# Substitutions in a minibinder against gamma-glutamylcyclotransferase

The target is a gamma-glutamylcyclotransferase from Verrucomicrobiota.

Target sequence: MDYPYFAYGSNMSLDQMSLRCPGAKLLNSARLEGWKYYINSDGYAGIQESEGQHVMGGLWILKDEHWKSLDSYEAVDLGFYTKAKIMVHDNLSRINKECIVYLSTNRNYGIPSKDYQDGVIQGARDMGLSENYICYLESWRTGQPSSHSLK

Starting binder sequence: GKVTDEELKELKKIFDELRKAAKEIKKLGLPKEEREEVLEVFYKEFLEAIKIMFEIGKRFFSMTLEQKKEFHELIKGDFREINELVKEIEAQ

Computed backbone of the complex, before any changes:
Amino acid sequence: MDYPYFAYGSNMSLDQMSLRCPGAKLLNSARLEGWKYYINSDGYAGIQESEGQHVMGGLWILKDEHWKSLDSYEAVDLGFYTKAKIMVHDNLSRINKECIVYLSTNRNYGIPSKDYQDGVIQGARDMGLSENYICYLESWRTGQPSSHSLK
Amino acid sequence: GKVTDEELKELKKIFDELRKAAKEIKKLGLPKEEREEVLEVFYKEFLEAIKIMFEIGKRFFSMTLEQKKEFHELIKGDFREINELVKEIEAQ
Repeated sequence: MDYPYFAYGSNMSLDQMSLRCPGAKLLNSARLEGWKYYINSDGYAGIQESEGQHVMGGLWILKDEHWKSLDSYEAVDLGFYTKAKIMVHDNLSRINKECIVYLSTNRNYGIPSKDYQDGVIQGARDMGLSENYICYLESWRTGQPSSHSLK
Repeated sequence: GKVTDEELKELKKIFDELRKAAKEIKKLGLPKEEREEVLEVFYKEFLEAIKIMFEIGKRFFSMTLEQKKEFHELIKGDFREINELVKEIEAQ
């Protein structure tokens, strides 16, 4: 049975997902309340719980072969990312959906390469995310999180 | 900078060497204590290769189409195969 996947980083990109997960179906953009986006010290996107903040992303429906591909890209077997289930708000249907998400095990902050963050920004545009949220994503290019006590 | 063909070839070579090492470890069928010791050394090298893989992956969006396909095959094929071999060794 197919299962929902919440992408908040480079897997929001249509071009990237067409290669990594051919035939994956995009549902719509989605919102995760109570979490925040960050760039880890390896230069990759992560999310962590943060009261009063939110993460925007895209919802995909993935099949078994898609999960195998993404698990390799996220190096799950070596503990770089872990899989978790979370509840996100589907912006089109306006209902909450349980989705799988990849969580970075690296909780230290860093800055992304230009190319990586360009890809995340393109993915955000592919999902139709607001310019306000895109500005927030852009702010991570200099390592300036909005606010937090996680240092 | 942009991903070079040389970087992808070097990652392929690193993965080829890791695959050969993993196959040899599996073939030896070492006793548990020796197997764990050898795997510890193997994992240190494997983790370094994965860091290289991630550094290349950060520049995915500037890759040519051919580089994107080659990188995908490295992840989907070579990297996955090495992980499977390690699991098989651990199950001995």

All structures and outcomes here are computed rather than measured, with each substitution judged by how a structure prediction model rates the interface.

## Gly57Val

Gly57, in helix 2 of the binder, only grazes target Tyr44. With valine in its place, the modelled interaction gets weaker. The mutant has no reliable docked position, but a branched side chain may be hard to fit where there was only a hydrogen. The starting sequence remains the template, the best design so far, from which the next mutant is made.

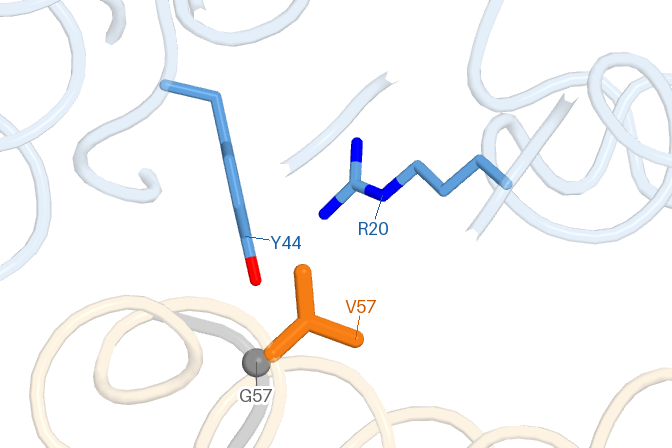
Gly57Val near target Arg20 and Tyr44, with the old side chain gray, the new one orange and target residues blue. In every panel, a dashed line is a polar contact in that particular model; the description keeps to bonds found in a majority of the models.

## Phe60Ile

Binder Phe60, also in helix 2, rests against target Gln16 and Leu19, and its backbone hydrogen-bonds to target Asp115. Substituting isoleucine brings a predicted loss, and the binder's placement becomes uncertain. Both residues are hydrophobic, so this patch probably favors the reach and flat face of the ring.

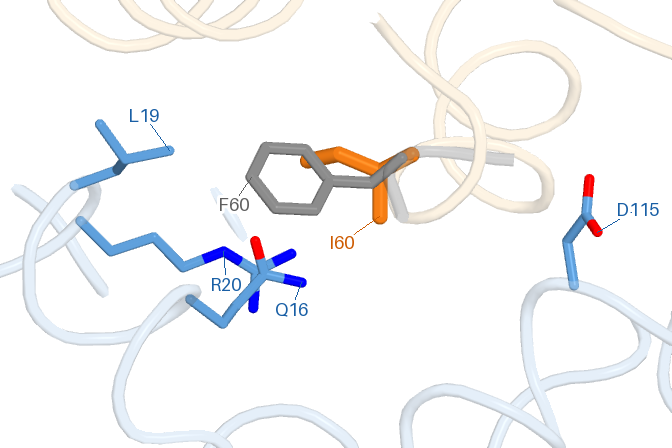
Phe60Ile with target Gln16, Leu19, Arg20 and Asp115.

## Ile75Val

In binder helix 3, Ile75 lies against target Ser72 and Tyr73. Shortening it by one carbon to valine gives a large predicted gain.

Val75 keeps the same partners, while binder Lys68 gains a salt bridge to target Asp15 and binder Phe71 meets target Tyr73. The smaller side chain may let the helix settle so that its neighbors can reach the target. This mutant becomes the template.

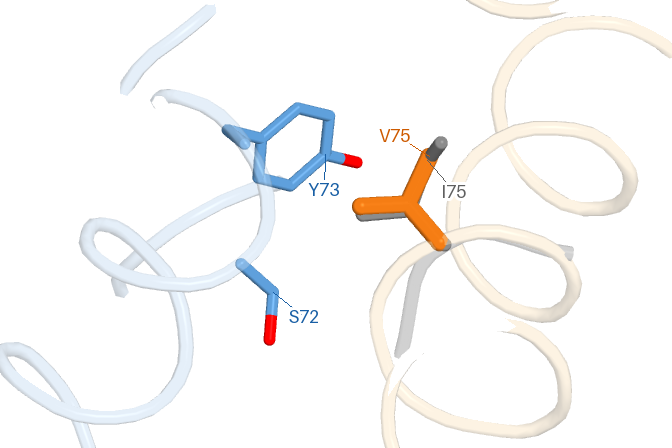
Ile75Val beside target Ser72 and Tyr73.

## Ile50Trp and Val75Thr

This mutant puts tryptophan at binder Ile50, which contacts target Leu78 and Phe80 from helix 2, and threonine at binder Val75, which contacts target Ser72 and Tyr73. The modelled interaction gets much weaker, and no dependable complex emerges. Tryptophan could crowd its hydrophobic patch, or threonine's hydroxyl could be costly to bury. The two effects cannot be separated here.

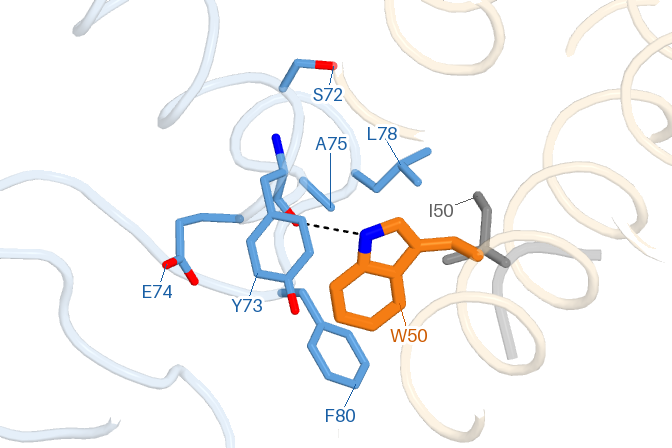
Ile50Trp with nearby target residues, including Tyr73, Leu78 and Phe80.

## Phe61Gln and His72Trp

Binder Phe61, in helix 2, sits against target Ser10, Ser13, Gln16 and Gly119, with a backbone hydrogen bond to Asp115. Binder His72, in helix 3, touches target Leu19, Arg20 and Tyr73 and hydrogen-bonds to that tyrosine. Changing them to glutamine and tryptophan, respectively, causes a large predicted loss.

The model cannot place this mutant with confidence. Glutamine gives up an aromatic surface and tryptophan needs much more room than histidine, so either could be responsible.

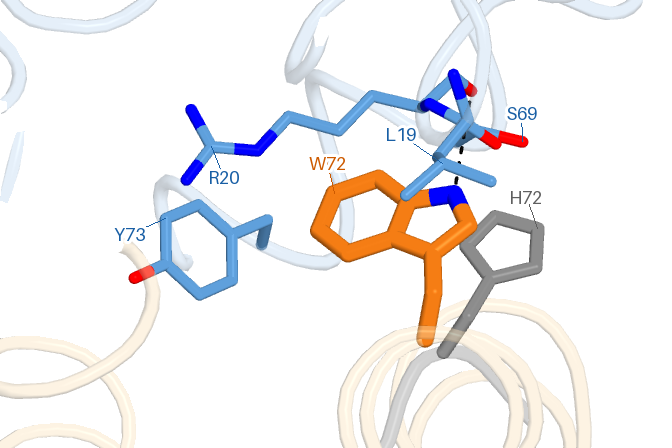
His72Trp among target Leu19, Arg20, Ser69 and Tyr73.

## Phe54Trp and Phe61Tyr

Binder Phe54, in helix 2, nestles among target Tyr44, Ala75 and Phe80 and makes a backbone hydrogen bond to Tyr44. It becomes tryptophan, while binder Phe61, against target Ser10, Ser13, Gln16 and Gly119, becomes tyrosine. The modelled interaction is essentially unchanged, and the template is kept.

Trp54 extends to target Tyr73, Glu74 and Tyr81 and hydrogen-bonds to the Tyr73 backbone. Tyr61 hydrogen-bonds to target Ser13 and touches Gly119 and Gln122. Elsewhere, binder Gly1, Met53 and Phe60 gain contacts, but binder His72 lets go of target Tyr73 and binder Lys58 loses its backbone hydrogen bond with target Tyr116. These changes may roughly cancel.

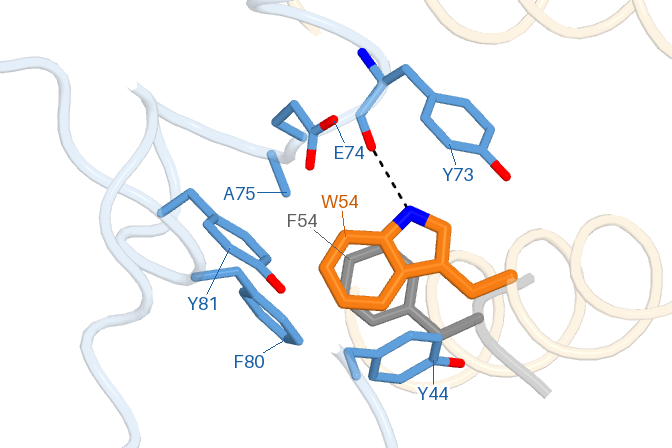
Phe54Trp with target Tyr44, Tyr73, Glu74, Ala75, Phe80 and Tyr81.

## Val75Ser

Serine replaces binder Val75, the residue facing target Ser72 and Tyr73. A large predicted loss follows, with no well-defined binding arrangement. Serine is both smaller and more polar than valine, which suggests that the site needs some nonpolar bulk even though isoleucine supplies too much.

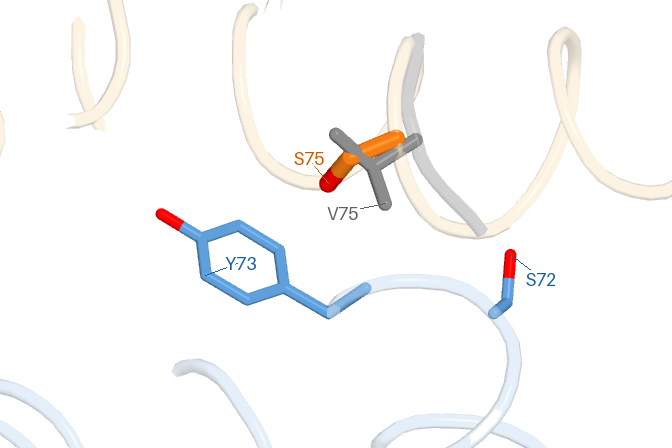
Val75Ser beside target Ser72 and Tyr73.

## Arg59Glu and Phe61Val

In binder helix 2, Arg59 brushes target Asp115, and Phe61 covers target Ser10, Ser13, Gln16 and Gly119. With glutamate at 59 and valine at 61, the modelled interaction is far weaker and the docking uncertain. Glutamate may repel the aspartate, and valine may be too short to fill the space the ring leaves. Neither substitution is tested alone.

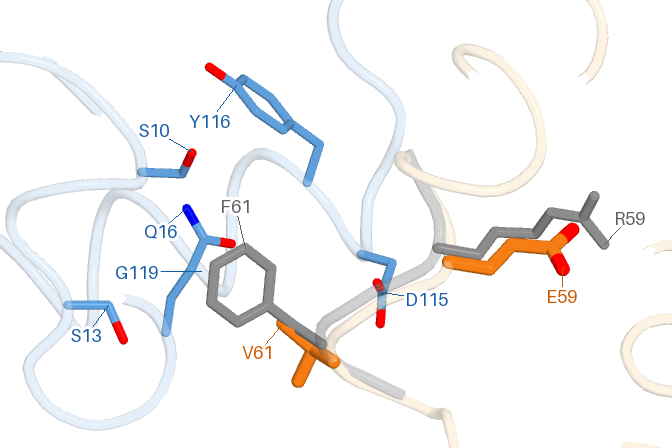
Phe61Val and Arg59Glu, overlaid on the template's pose, with target Ser10, Ser13, Gln16, Asp115, Tyr116 and Gly119.

## Glu73Arg

Binder Glu73, in helix 3, has no consistent contact with the target. Reversing its charge with arginine produces a large predicted loss and leaves the complex poorly defined. The contacts do not explain this result.

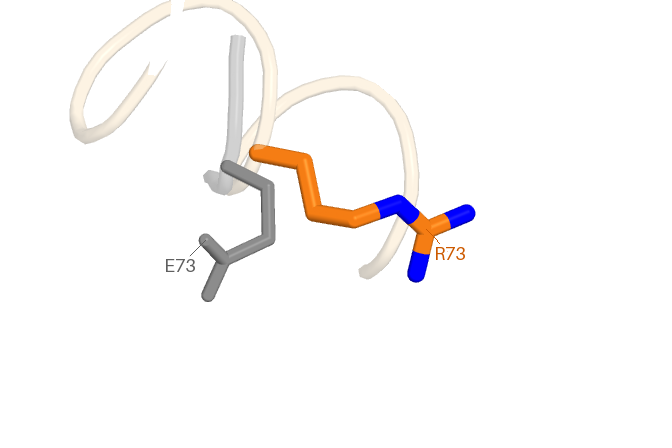
Glu73Arg, with no target residue close enough to be drawn.

## Phe54Leu

Here leucine takes the place of binder Phe54 among target Tyr44, Ala75 and Phe80. The modelled interaction weakens sharply, and no trustworthy placement is found. Leucine keeps the hydrophobic character but probably cannot match the way a phenyl ring fits against the target's aromatic side chains.

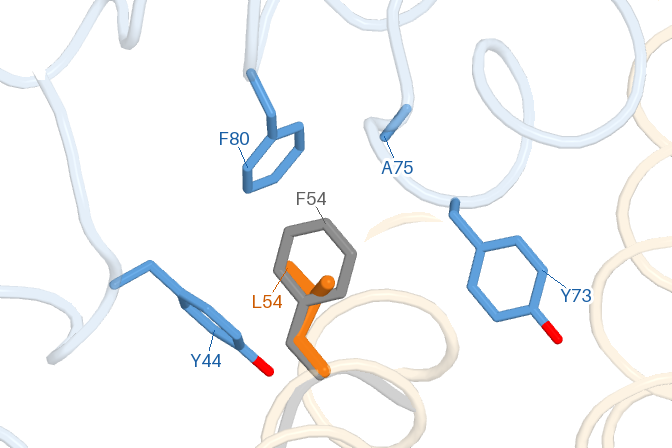
Phe54Leu, overlaid on the template's pose, with target Tyr44, Tyr73, Ala75 and Phe80.

## Phe46Leu and Arg80Tyr

Binder Phe46, in helix 2, leans on target Leu78, while binder Arg80, in helix 3, only skims target Lys68 and Ser72. Leucine at 46 and tyrosine at 80 together yield a large predicted gain.

Leu46 still meets target Leu78, although binder Phe79 no longer does, and Tyr80 lies against target Lys68. Tyrosine may help by replacing a positive charge near that lysine with a ring, and leucine may fit its site more easily. The credit belongs to the pair, and both join Val75 in the template.

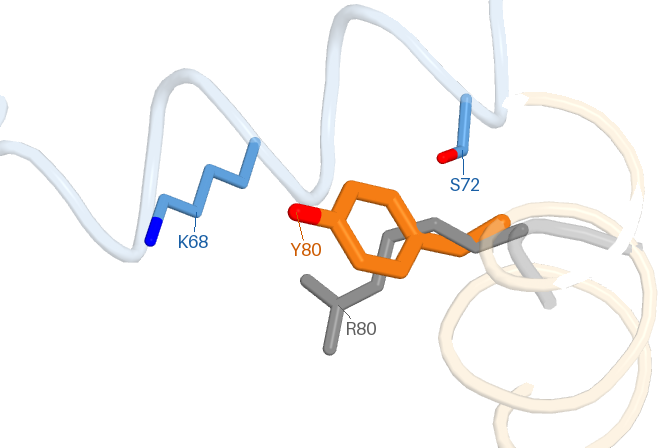
Arg80Tyr near target Lys68 and Ser72.

## His72Tyr

Binder His72, which contacts target Leu19 and Arg20 and hydrogen-bonds to target Tyr73, is changed to tyrosine. The predicted loss is large, and the binder has no convincing position on the target. The site likely depends on histidine's compact ring and hydrogen-bond geometry, a reading that also fits the mutant containing Trp72.

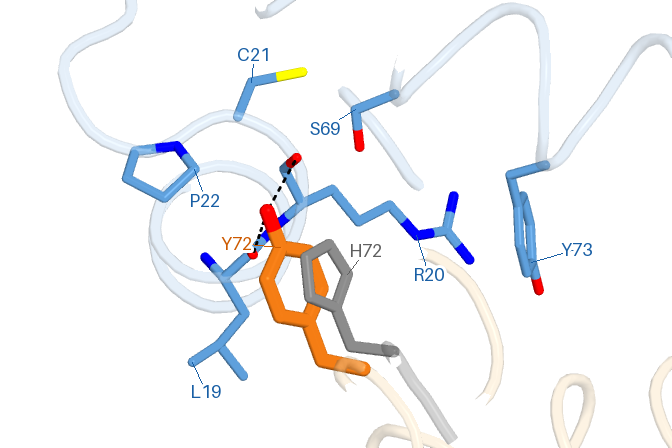
His72Tyr with surrounding target residues, including Leu19, Arg20 and Tyr73.

## Phe54Trp

Tryptophan now replaces binder Phe54 alone, at its site among target Tyr44, Ala75 and Phe80. The modelled interaction becomes much weaker.

Trp54 again reaches target Tyr73, Glu74 and Tyr81 and hydrogen-bonds to the Tyr73 backbone, and binder Met53, Lys58 and Phe60 pick up contacts. However, binder His72 again loses its packing and hydrogen bond with target Tyr73, and binder Lys58 loses a backbone hydrogen bond to target Tyr44. The larger ring seems to displace interactions worth more than those it adds. The earlier, neutral result involved Tyr61 and a different template, either of which could account for the difference.

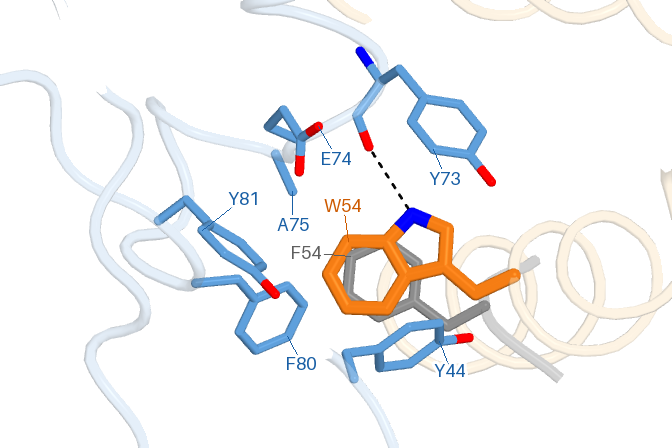
Phe54Trp among target Tyr44, Tyr73, Glu74, Ala75, Phe80 and Tyr81.

## Leu46Tyr

Binder Leu46 touches target Leu78. Exchanging it for tyrosine results in a predicted loss. Tyr46 keeps that partner and binder Lys87 gains packing against target Asp77, so the contacts offer no clear cause. An aliphatic side chain may suit this position better than a ring, consistent with the mutant that replaced Phe46.

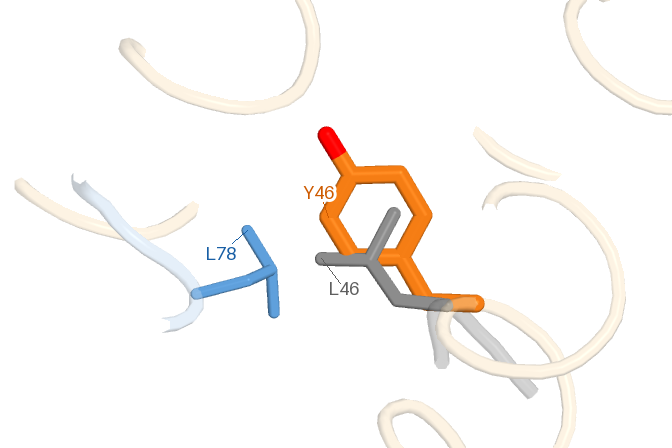
Leu46Tyr beside target Leu78.

## Val38Ala

Binder Val38 lies in helix 2 and makes no lasting contact with the target. When it is trimmed to alanine, the modelled interaction gets weaker. Ala38 has no regular partner on the target either, so any cause is presumably indirect, perhaps in the binder's own packing.

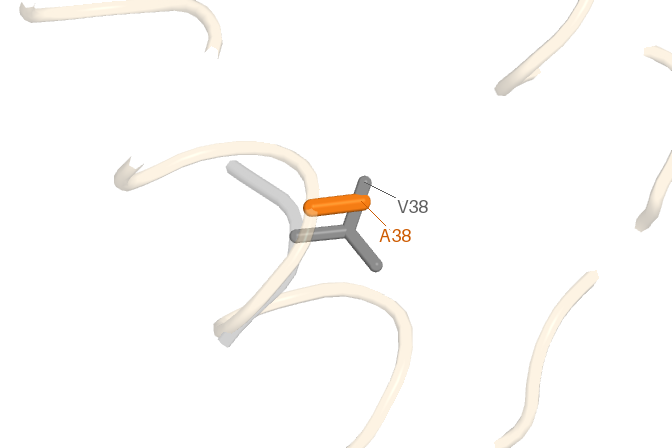
Val38Ala, with no target residue near enough to show.

## Lys76Ala

Binder Lys76, in helix 3, rests on target Ser69. Alanine here gives a predicted gain. The Ser69 contact survives, and binder Lys58 adds a backbone hydrogen bond to target Ser113. A methyl group appears sufficient, and alanine may help by favoring the helix and removing a flexible, charged chain from the interface. Ala76 is carried into the template.

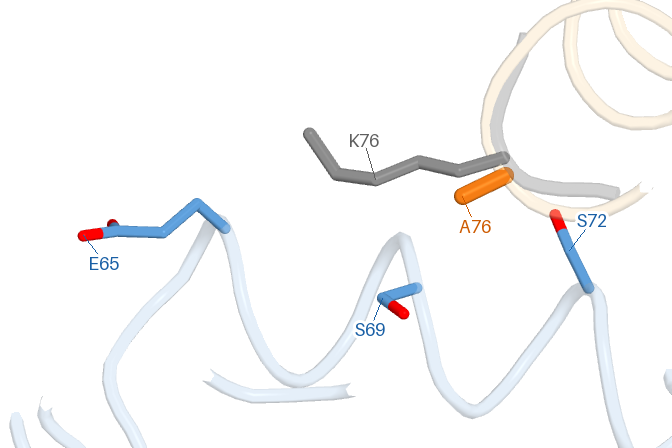
Lys76Ala with target Glu65, Ser69 and Ser72.

## Ile50Ala

Binder Ile50, against target Leu78 and Phe80, is reduced to alanine. The modelled interaction gets stronger, and the substitution is kept.

Ala50 touches only target Phe80, but binder Phe79 regains target Leu78, binder Phe54 reaches target Glu74, and the backbone of binder Val75 hydrogen-bonds to target Ser72. Less bulk may let both helices seat more closely, which would also fit the predicted loss for the mutant containing Trp50.

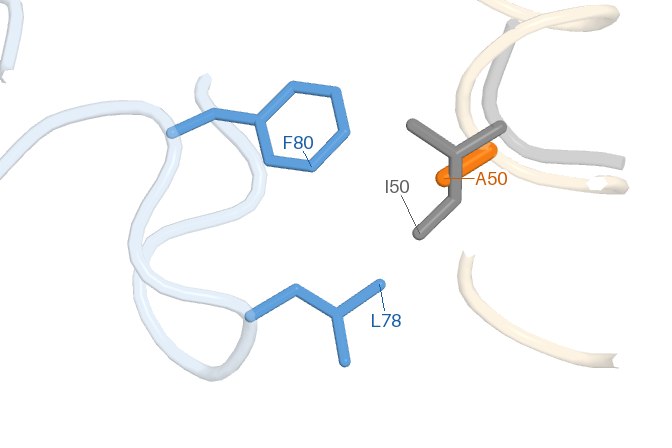
Ile50Ala beside target Leu78 and Phe80.

## Phe46Leu, Ile50Ala, Ile75Val, Lys76Ala and Arg80Tyr together

The best design overall carries these five substitutions and shows a large predicted gain over the start, with a confidently modelled interface.

Final binder sequence: GKVTDEELKELKKIFDELRKAAKEIKKLGLPKEEREEVLEVFYKELLEAAKIMFEIGKRFFSMTLEQKKEFHELVAGDFYEINELVKEIEAQ

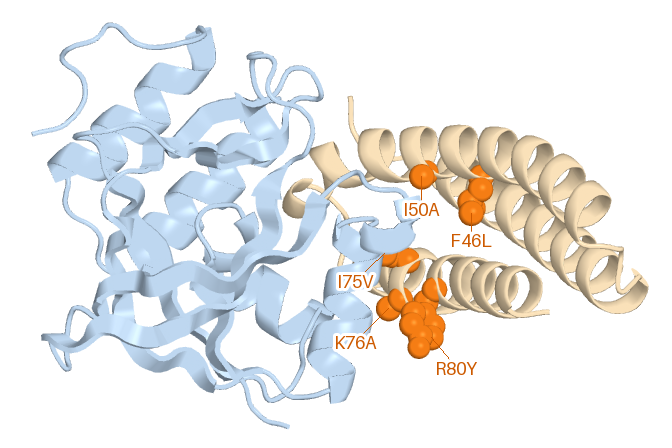
The final complex, with the target pale blue, the binder pale orange and side chains that differ from the start as orange spheres.

## What the predictions favor

The modelled interface rests on binder helices 2 and 3. In helix 2, the predictions favor phenylalanine at 54, against target Tyr44, Ala75 and Phe80, and at 60, against target Gln16 and Leu19. Binder Phe61 also appears worth keeping, though it is only changed alongside other residues. In helix 3, they favor histidine at 72 and compact, nonpolar valine at 75, both meeting target Tyr73.

Around these anchors, smaller side chains often do well: alanine at binder positions 50 and 76, and leucine rather than tyrosine at 46. Tyr80, facing target Lys68, is favored in combination with Leu46. Polar links complete the interface, from binder Lys58, Ser62, Lys68 and Lys87 to target Asp42, Asp115, Asp15 and Asp77 respectively, although none of these positions is varied.

The predictions argue against larger rings at binder positions 54 and 72, aliphatic replacements at 54 and 60, valine at 57 and polar residues at 75. They also favor retaining binder Val38 and Glu73, even though neither steadily touches the target.